Shaping a nanobody against a BolA family regulator

A glycine, the one residue without a side chain, sits in a helix at the site considered here, on a BolA family transcriptional regulator. The site also includes leucines, valines, several glutamates and a lone arginine.

Target sequence: MRMSERIKAVIEEGLPSSCVDIVNESDRHIGHAGHDGTGESHFKLEVVCNEFEGLSRVQRQRVIYSLVEQLFDENLHALSMRLLTQAEARLNTKE

Starting nanobody: EVQLVESGGGLVQAGGSLRLSCVASGIAELSDFMAWYRQPPGNERDWVATIFDDLTIYADSVKGRFTVSRDNAKNTLYLQMNSLEPEDTATYYCWDIKLKIWGQGTLVTVSS

Computed backbone of the complex, before any changes:
């Protein structure tokens, strides 16, 4: 299973009502330096869920890191995060 | 076999209170990462509250009315629900995030 699919699955299992979008920034086509231990495991993650209501940015990061922490032991090096409630996600839409 | 069993649901009038229990069996102690969800009739399962480590987090719709607690000696997670409203009518589930198991659910019906 690709690392992006693993990250998404772990987050969706822990936060079943979430909408998860993830992009592999390190290698969108999976070259020889793929996800599995070669150091090109950089992802851009967006999670939209109401479970973030009332949480600070740092607290939201703690939730995500606790869900994915075992993946950092395997091959995940960097995870750029955008963590929003549904209301916040609507506010990011252009006027 | 590890199982979660919810109890304490029932019929209650608006403004009333219920305490739900989620008892774990087949493990020595509760996971430190657990949640409550609810599924209103005809709708998807919605998040209610999470406990992880010493932090408790609540959905905005229940904040101030619901309280999560745990009793590790009894392997039990609780949801104290006060000031219940008809919109709180749902089947309530506990969820163990680390073991990836759901309880069977307990139905709460709040009448006006």
């Amino acid at each position: 299973m690709r690392m992006s699919e693993r990250i998404k699955a772990v987050i969706e299992e822990g936060l079943p009502s979430s909408c998860v979008d993830i992009v592999n920034e390190s290698d969108r086509h999976i070259g020889h330096a793929g996800h599995d231990g070669t150091g090109e495991s950089h992802f851009k993650l967006e999670v939209v869920c109401n479970e973030f209501e009332g949480l600070s940015r740092v607290q939201r990061q703690r939730v995500i890191y606790s869900l994915v922490e075992q993946l950092f032991d395997e091959n995940l090096h960097a995870l750029s995060m955008r963590l929003l409630t549904q209301a916040e996600a609507r506010l990011n839409t252009k006027e | 076999e590890v199982q979660l069993v919810e109890s304490g649901g029932g019929l209650v009038q608006a403004g009333g209170s219920l305490r739900l229990s989620c008892v774990a069996s087949g493990i020595a102690e509760l996971s430190d990462f657990m949640a409550w969800y609810r599924q209103p009739p005809g709708n998807e399962r919605d998040w209610v509250a999470t406990i992880f480590d010493d932090l408790t987090i609540y959905a905005d719709s229940v904040k101030g009315r619901f309280t999560v607690s745990r009793d590790n000696a009894k392997n039990t997670l609780y949801l104290q629900m006060n000031s219940l409203e008809p919109e709180d009518t749902a089947t309530y589930y506990c969820w163990d995030i680390k073991l990836k198991i759901w309880g069977q659910g307990t139905l709460v019906t709040v009448s006006s």

All structures and binding changes here are computer predictions, not laboratory measurements. Residues are numbered sequentially along each chain, not by an antibody scheme. Mutations are always in the binder and are made on the template, the best design so far.

Design 1. What's the verdict on F52W+W95H+I97T?

Result: Neutral, with predicted binding about unchanged. CDR2 gains a larger ring and CDR3 two smaller, more polar residues. Neither this design nor the start docks convincingly, so contacts offer no explanation. The start remains the template.

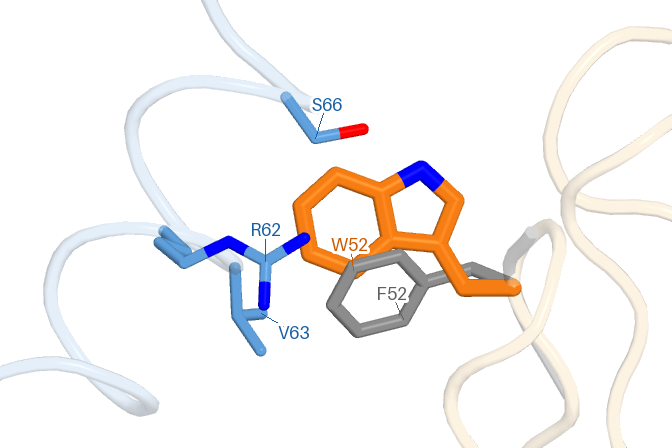
F52W near target R62, V63 and S66, with the old side chain gray, the new one orange and target residues blue. Each close-up shows one of several predicted models, with close polar atoms joined by dashes; only those that persist from model to model count as bonds in the text.

Design 2. Would F33L+L55I be predicted to mature affinity?

Result: Yes, modelled affinity rises. The nanobody now takes a defined position, with L33 in CDR1 against target S66 and L67, and I55 in CDR2 against target L55, Q59 and V63. These aliphatic shapes plausibly suit the largely nonpolar patch, though neither mutation can be credited alone. Both enter the template.

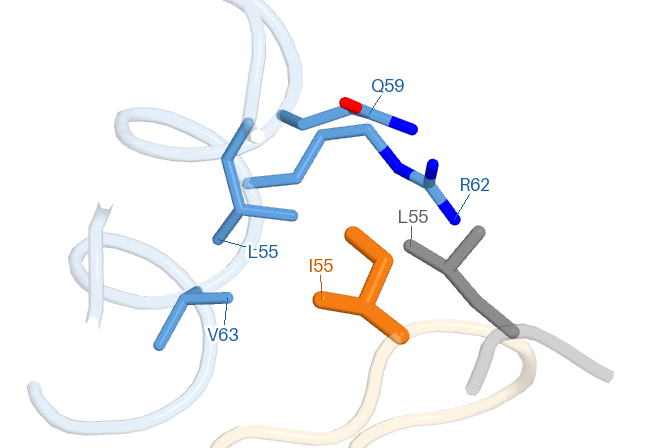
Binder L55I beside target L55, Q59, R62 and V63.

Design 3. What is the expected binding outcome of F52L+I97S?

Result: Probably diminished binding. Binder F52 in CDR2 rests on target R62, V63 and S66, while I97 in CDR3 grazes target G14 and L67. Both mutations remove nonpolar surface, which may be why the placement becomes uncertain. The template stays.

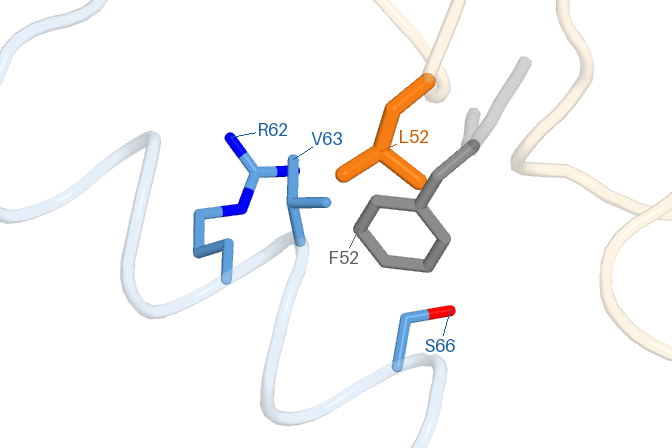
F52L beside target R62, V63 and S66.

Design 4. What's the verdict on L33Q+T50W+A59G?

Result: Unfavourable, with far weaker predicted binding. In the template's CDR2, T50 hydrogen-bonds to the target G14 backbone and A59 brushes target E51. The variant has no reliable docking. Tryptophan may crowd the interface, and glutamine may suit target L67 less well than leucine does.

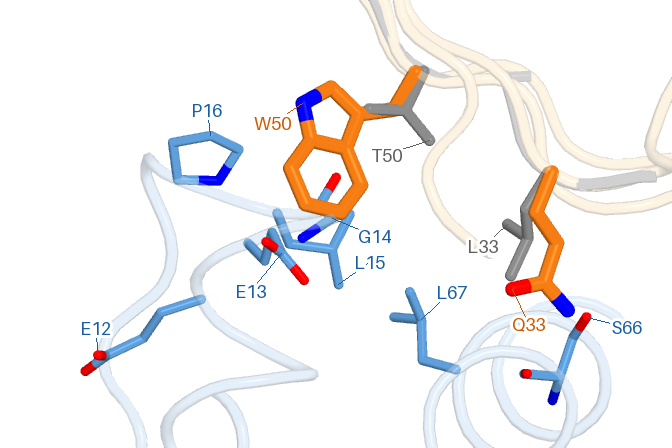
T50W and L33Q overlaid on the template's pose, near target G14, P16, S66 and L67.

Design 5. Would I97S alone count as affinity-maturing in the model?

Result: No, predicted affinity erodes sharply. The isoleucine only skims target G14 and L67, yet with serine the binder has no dependable position. Nonpolar bulk here seems useful to this template, although such light contacts do not explain so large a loss.

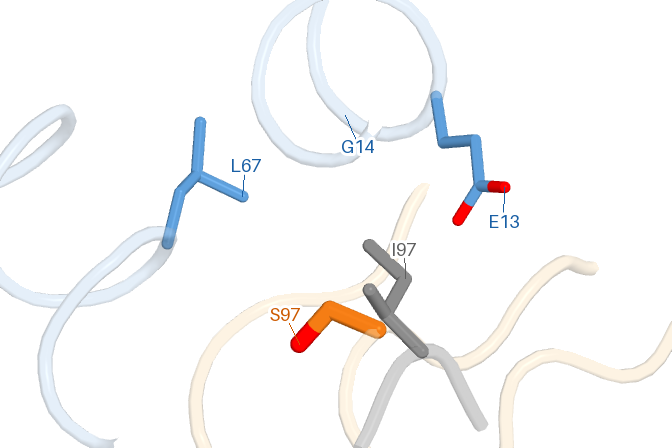
I97S near target E13, G14 and L67.

Design 6. What binding outcome is expected from L33W?

Result: Probably weaker binding. Leucine fits against target S66 and L67, whereas tryptophan leaves the docking unresolved. Hydrophobicity alone appears insufficient, and the rigid indole may be too big for this spot.

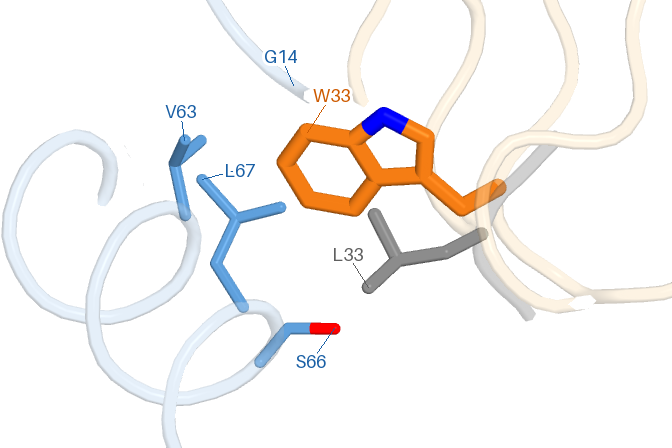
L33W near target V63, S66 and L67.

Design 7. What's the verdict on I57A?

Result: Favourable, as predicted binding improves. Binder I57 in CDR2 touches target L15, E51, F52, L55 and V63, and alanine keeps only target L55. The nanobody shifts: its L33 reaches target V63, framework Y37 hydrogen-bonds to target E51, and framework W47 trades target P16 for N50. Binder I55 leaves target L55.

A side chain with many neighbours can still be in the way, and trimming this one probably allows better seating. I57A joins the template.

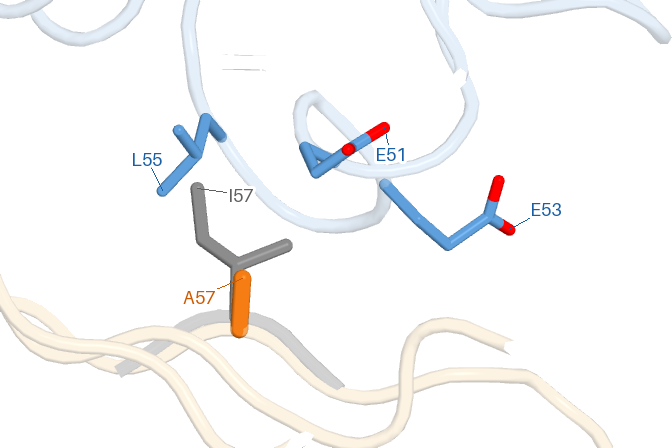
I57A, with both binders superimposed, near target E51, E53 and L55.

Design 8. Would L33S+T50I+D53N be expected to mature affinity?

Result: No, computed affinity falls steeply. Template L33 lies against target V63 and L67, T50 grazes target E51, and D53 in CDR2 forms a salt bridge with target R62. The variant finds no clear placement, perhaps because it gives up nonpolar packing and a charge pair together.

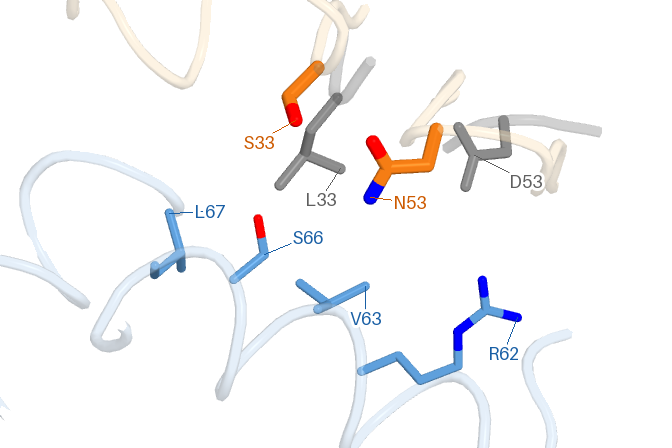
L33S and D53N near target R62, V63, S66 and L67.

Design 9. What is the expected binding outcome of F52M+I97S?

Result: Probably diminished binding. Flexible, nonpolar methionine preserves phenylalanine's contacts with target R62 and V63. Binder S97 keeps target G14 but loses target L67, while binder W95 gains contact with target E13. The lost leucine contact may contribute to the decline.

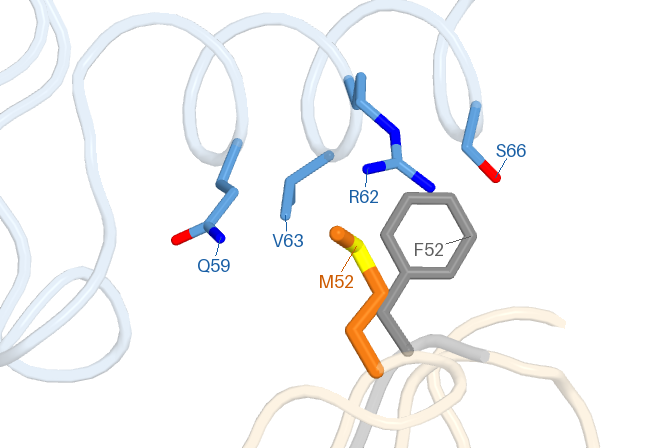
F52M beside target Q59, R62, V63 and S66.

Design 10. What's the verdict on L33T+T50H+F52V?

Result: Unfavourable, with much weaker modelled binding. Binder L33 and F52 together cover target R62, V63 and L67. Short, branched threonine and valine probably cannot reach as far, while histidine adds bulk near target E51. No convincing complex emerges.

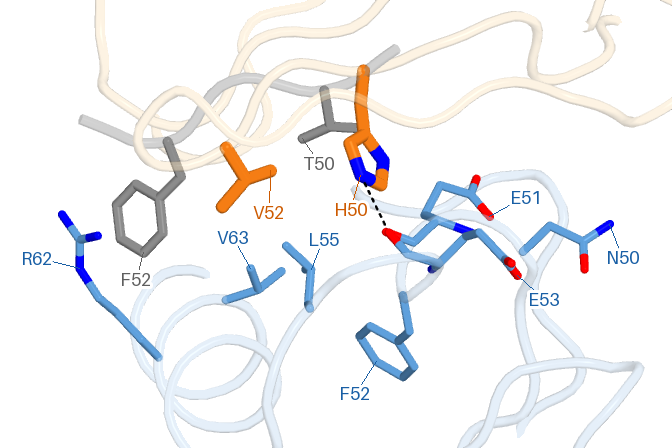
F52V and T50H near target E51, L55, R62 and V63.

Design 11. Would T50E+A57T+I97E be predicted to mature affinity?

Result: No, expected affinity drops greatly, and the docking becomes unreliable. Binder E50 would sit near target E51, inviting repulsion, and E97 would bring charge against target G14 and L67. Threonine also enlarges the alanine that meets target L55. Any of these could contribute.

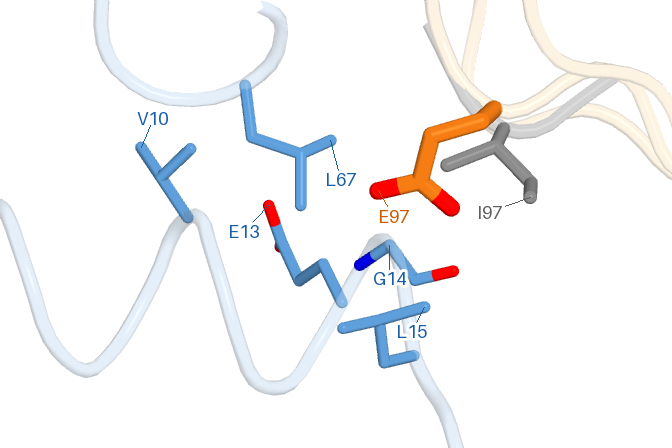
I97E overlaid on the template's pose, near target E13, G14 and L67.

Design 12. What should be expected of T50V+K98N?

Result: Probably far weaker binding. Binder K98 in CDR3 hydrogen-bonds to target S66 and pairs with target E69, and asparagine lacks both its reach and its charge. That could explain the loss of a clear pose, but so might removing the threonine hydroxyl near target E51.

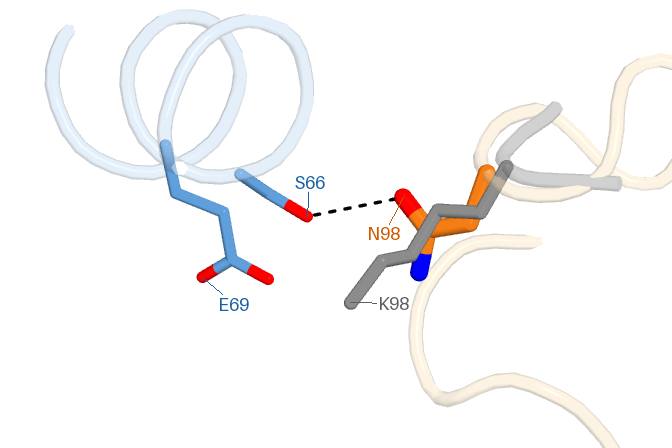
K98N beside target S66 and E69.

Design 13. What's the verdict on D32Q+K100L?

Result: Strongly unfavourable for predicted binding. Binder K100 in CDR3 lies along target E13 and forms a salt bridge with it, while D32 in CDR1 lightly touches target S66. With both charges gone, the binder cannot be placed reliably. Leucine may be a poor neighbour for glutamate, but its effect is not isolated.

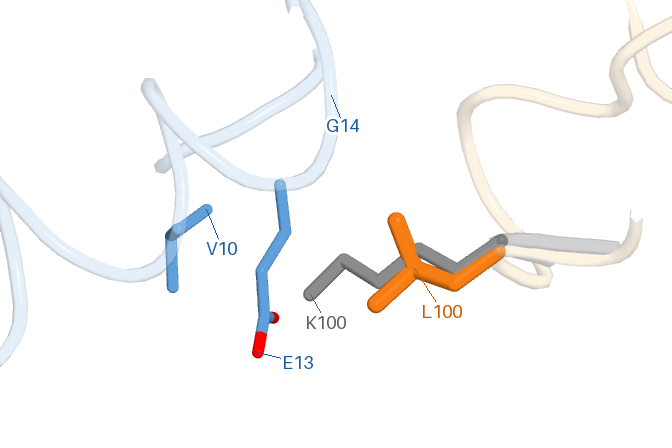
K100L near target V10, E13 and G14.

Design 14. Would L33Q+F52Y count as affinity-maturing in the model?

Result: No, predicted affinity erodes. Binder Q33 exchanges packing against target V63 and L67 for a hydrogen bond to target S66, and Y52 keeps target V63 but not R62. Binder D53 loses its salt bridge, and I97 its contacts with target G14 and L67. The new hydrogen bond apparently cannot repay these losses.

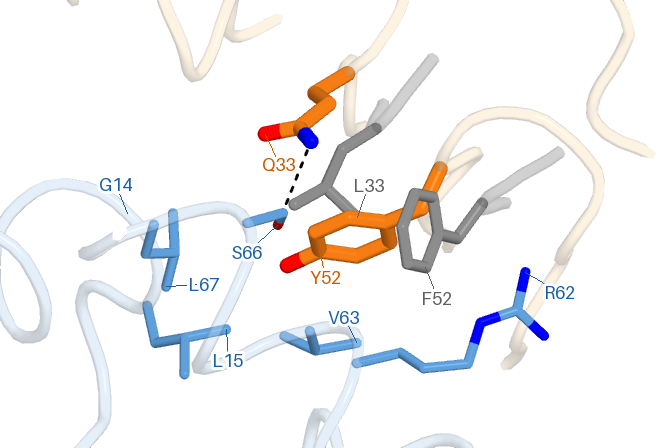
F52Y and L33Q near target R62, V63, S66 and L67.

Design 15. What is the expected binding outcome of A28T+T56I+I97S?

Result: Probably reduced binding. Position 28 in CDR1 makes no lasting contact either way, and position 56 in CDR2 loses a faint touch on target L55. Serine only brushes target G14 and L67, a plausible cost, while binder W95 again meets target E13.

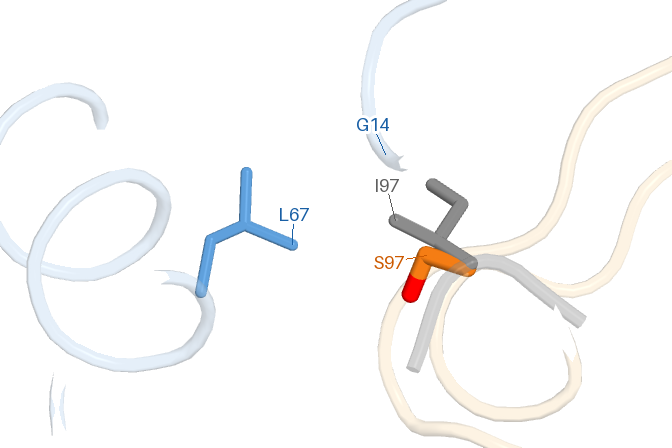
I97S beside target G14 and L67.

Design 16. What's the verdict on F52M+W95F+I97S?

Result: Favourable, with a large gain in predicted binding. Binder M52 retains target R62 and V63. In CDR3, F95 gives up tryptophan's hydrogen bond to the target G14 backbone but lies against target G14 and P16, and S97 now bonds to that backbone instead. Binder D54 pairs with target R62, and I55 gains target L55 and R62. Binder L33 loses target V63, and K100 its salt bridge with target E13.

Only W95F separates this from design 9, so it makes the difference in this background. The smaller ring may let serine approach the backbone that glycine leaves exposed. All three mutations are kept.

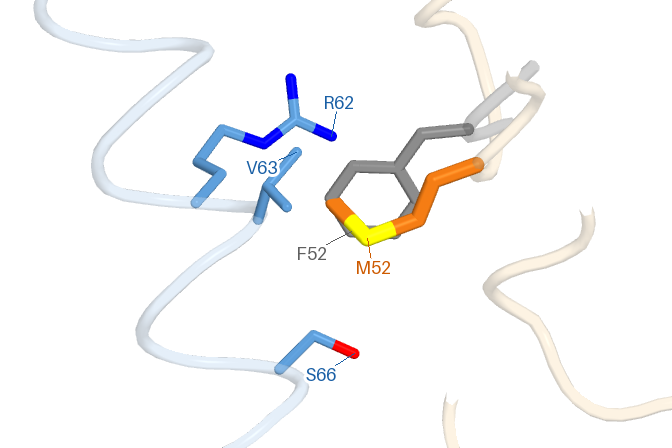
F52M beside target R62, V63 and S66.

Design 16 is the best overall, carrying F33L+F52M+L55I+I57A+W95F+I97S, and is predicted to bind far better than the start.

Final sequence: EVQLVESGGGLVQAGGSLRLSCVASGIAELSDLMAWYRQPPGNERDWVATIMDDITAYADSVKGRFTVSRDNAKNTLYLQMNSLEPEDTATYYCFDSKLKIWGQGTLVTVSS

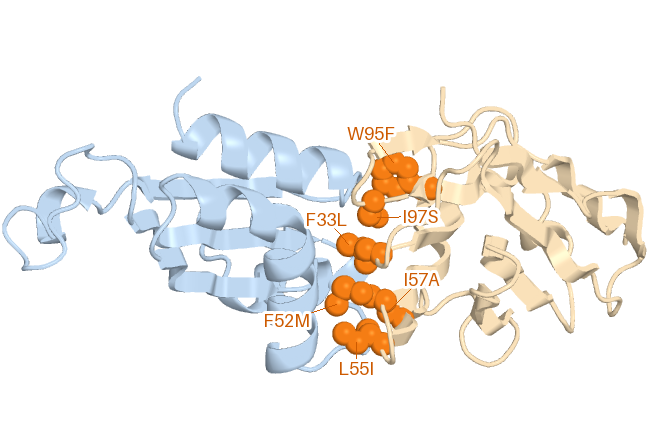
The whole final complex, with the target pale blue, the binder pale orange and side chains that differ from the start as orange spheres.

For this target, the predictions favour moderately sized nonpolar side chains on the hydrophobic patch: binder L33 on target L67, M52 on target R62 and V63, and I55 on target L55, Q59 and R62, with a small A57 alongside. Around target G14 and P16, they favour binder F95 together with S97, supported by framework Y37 and W102. Polar partners complete the interface: binder D54 with target R62, K98 with target E69, D32 with target S66, and K100 lying along target E13.

The predictions discourage tryptophan at binder position 33, isoleucine at 57, and S97 while W95 remains. Designs that make position 33 polar, replace T50, or neutralise D53, K98 or K100 also fare worse, though those mutations are seen only in combination with others.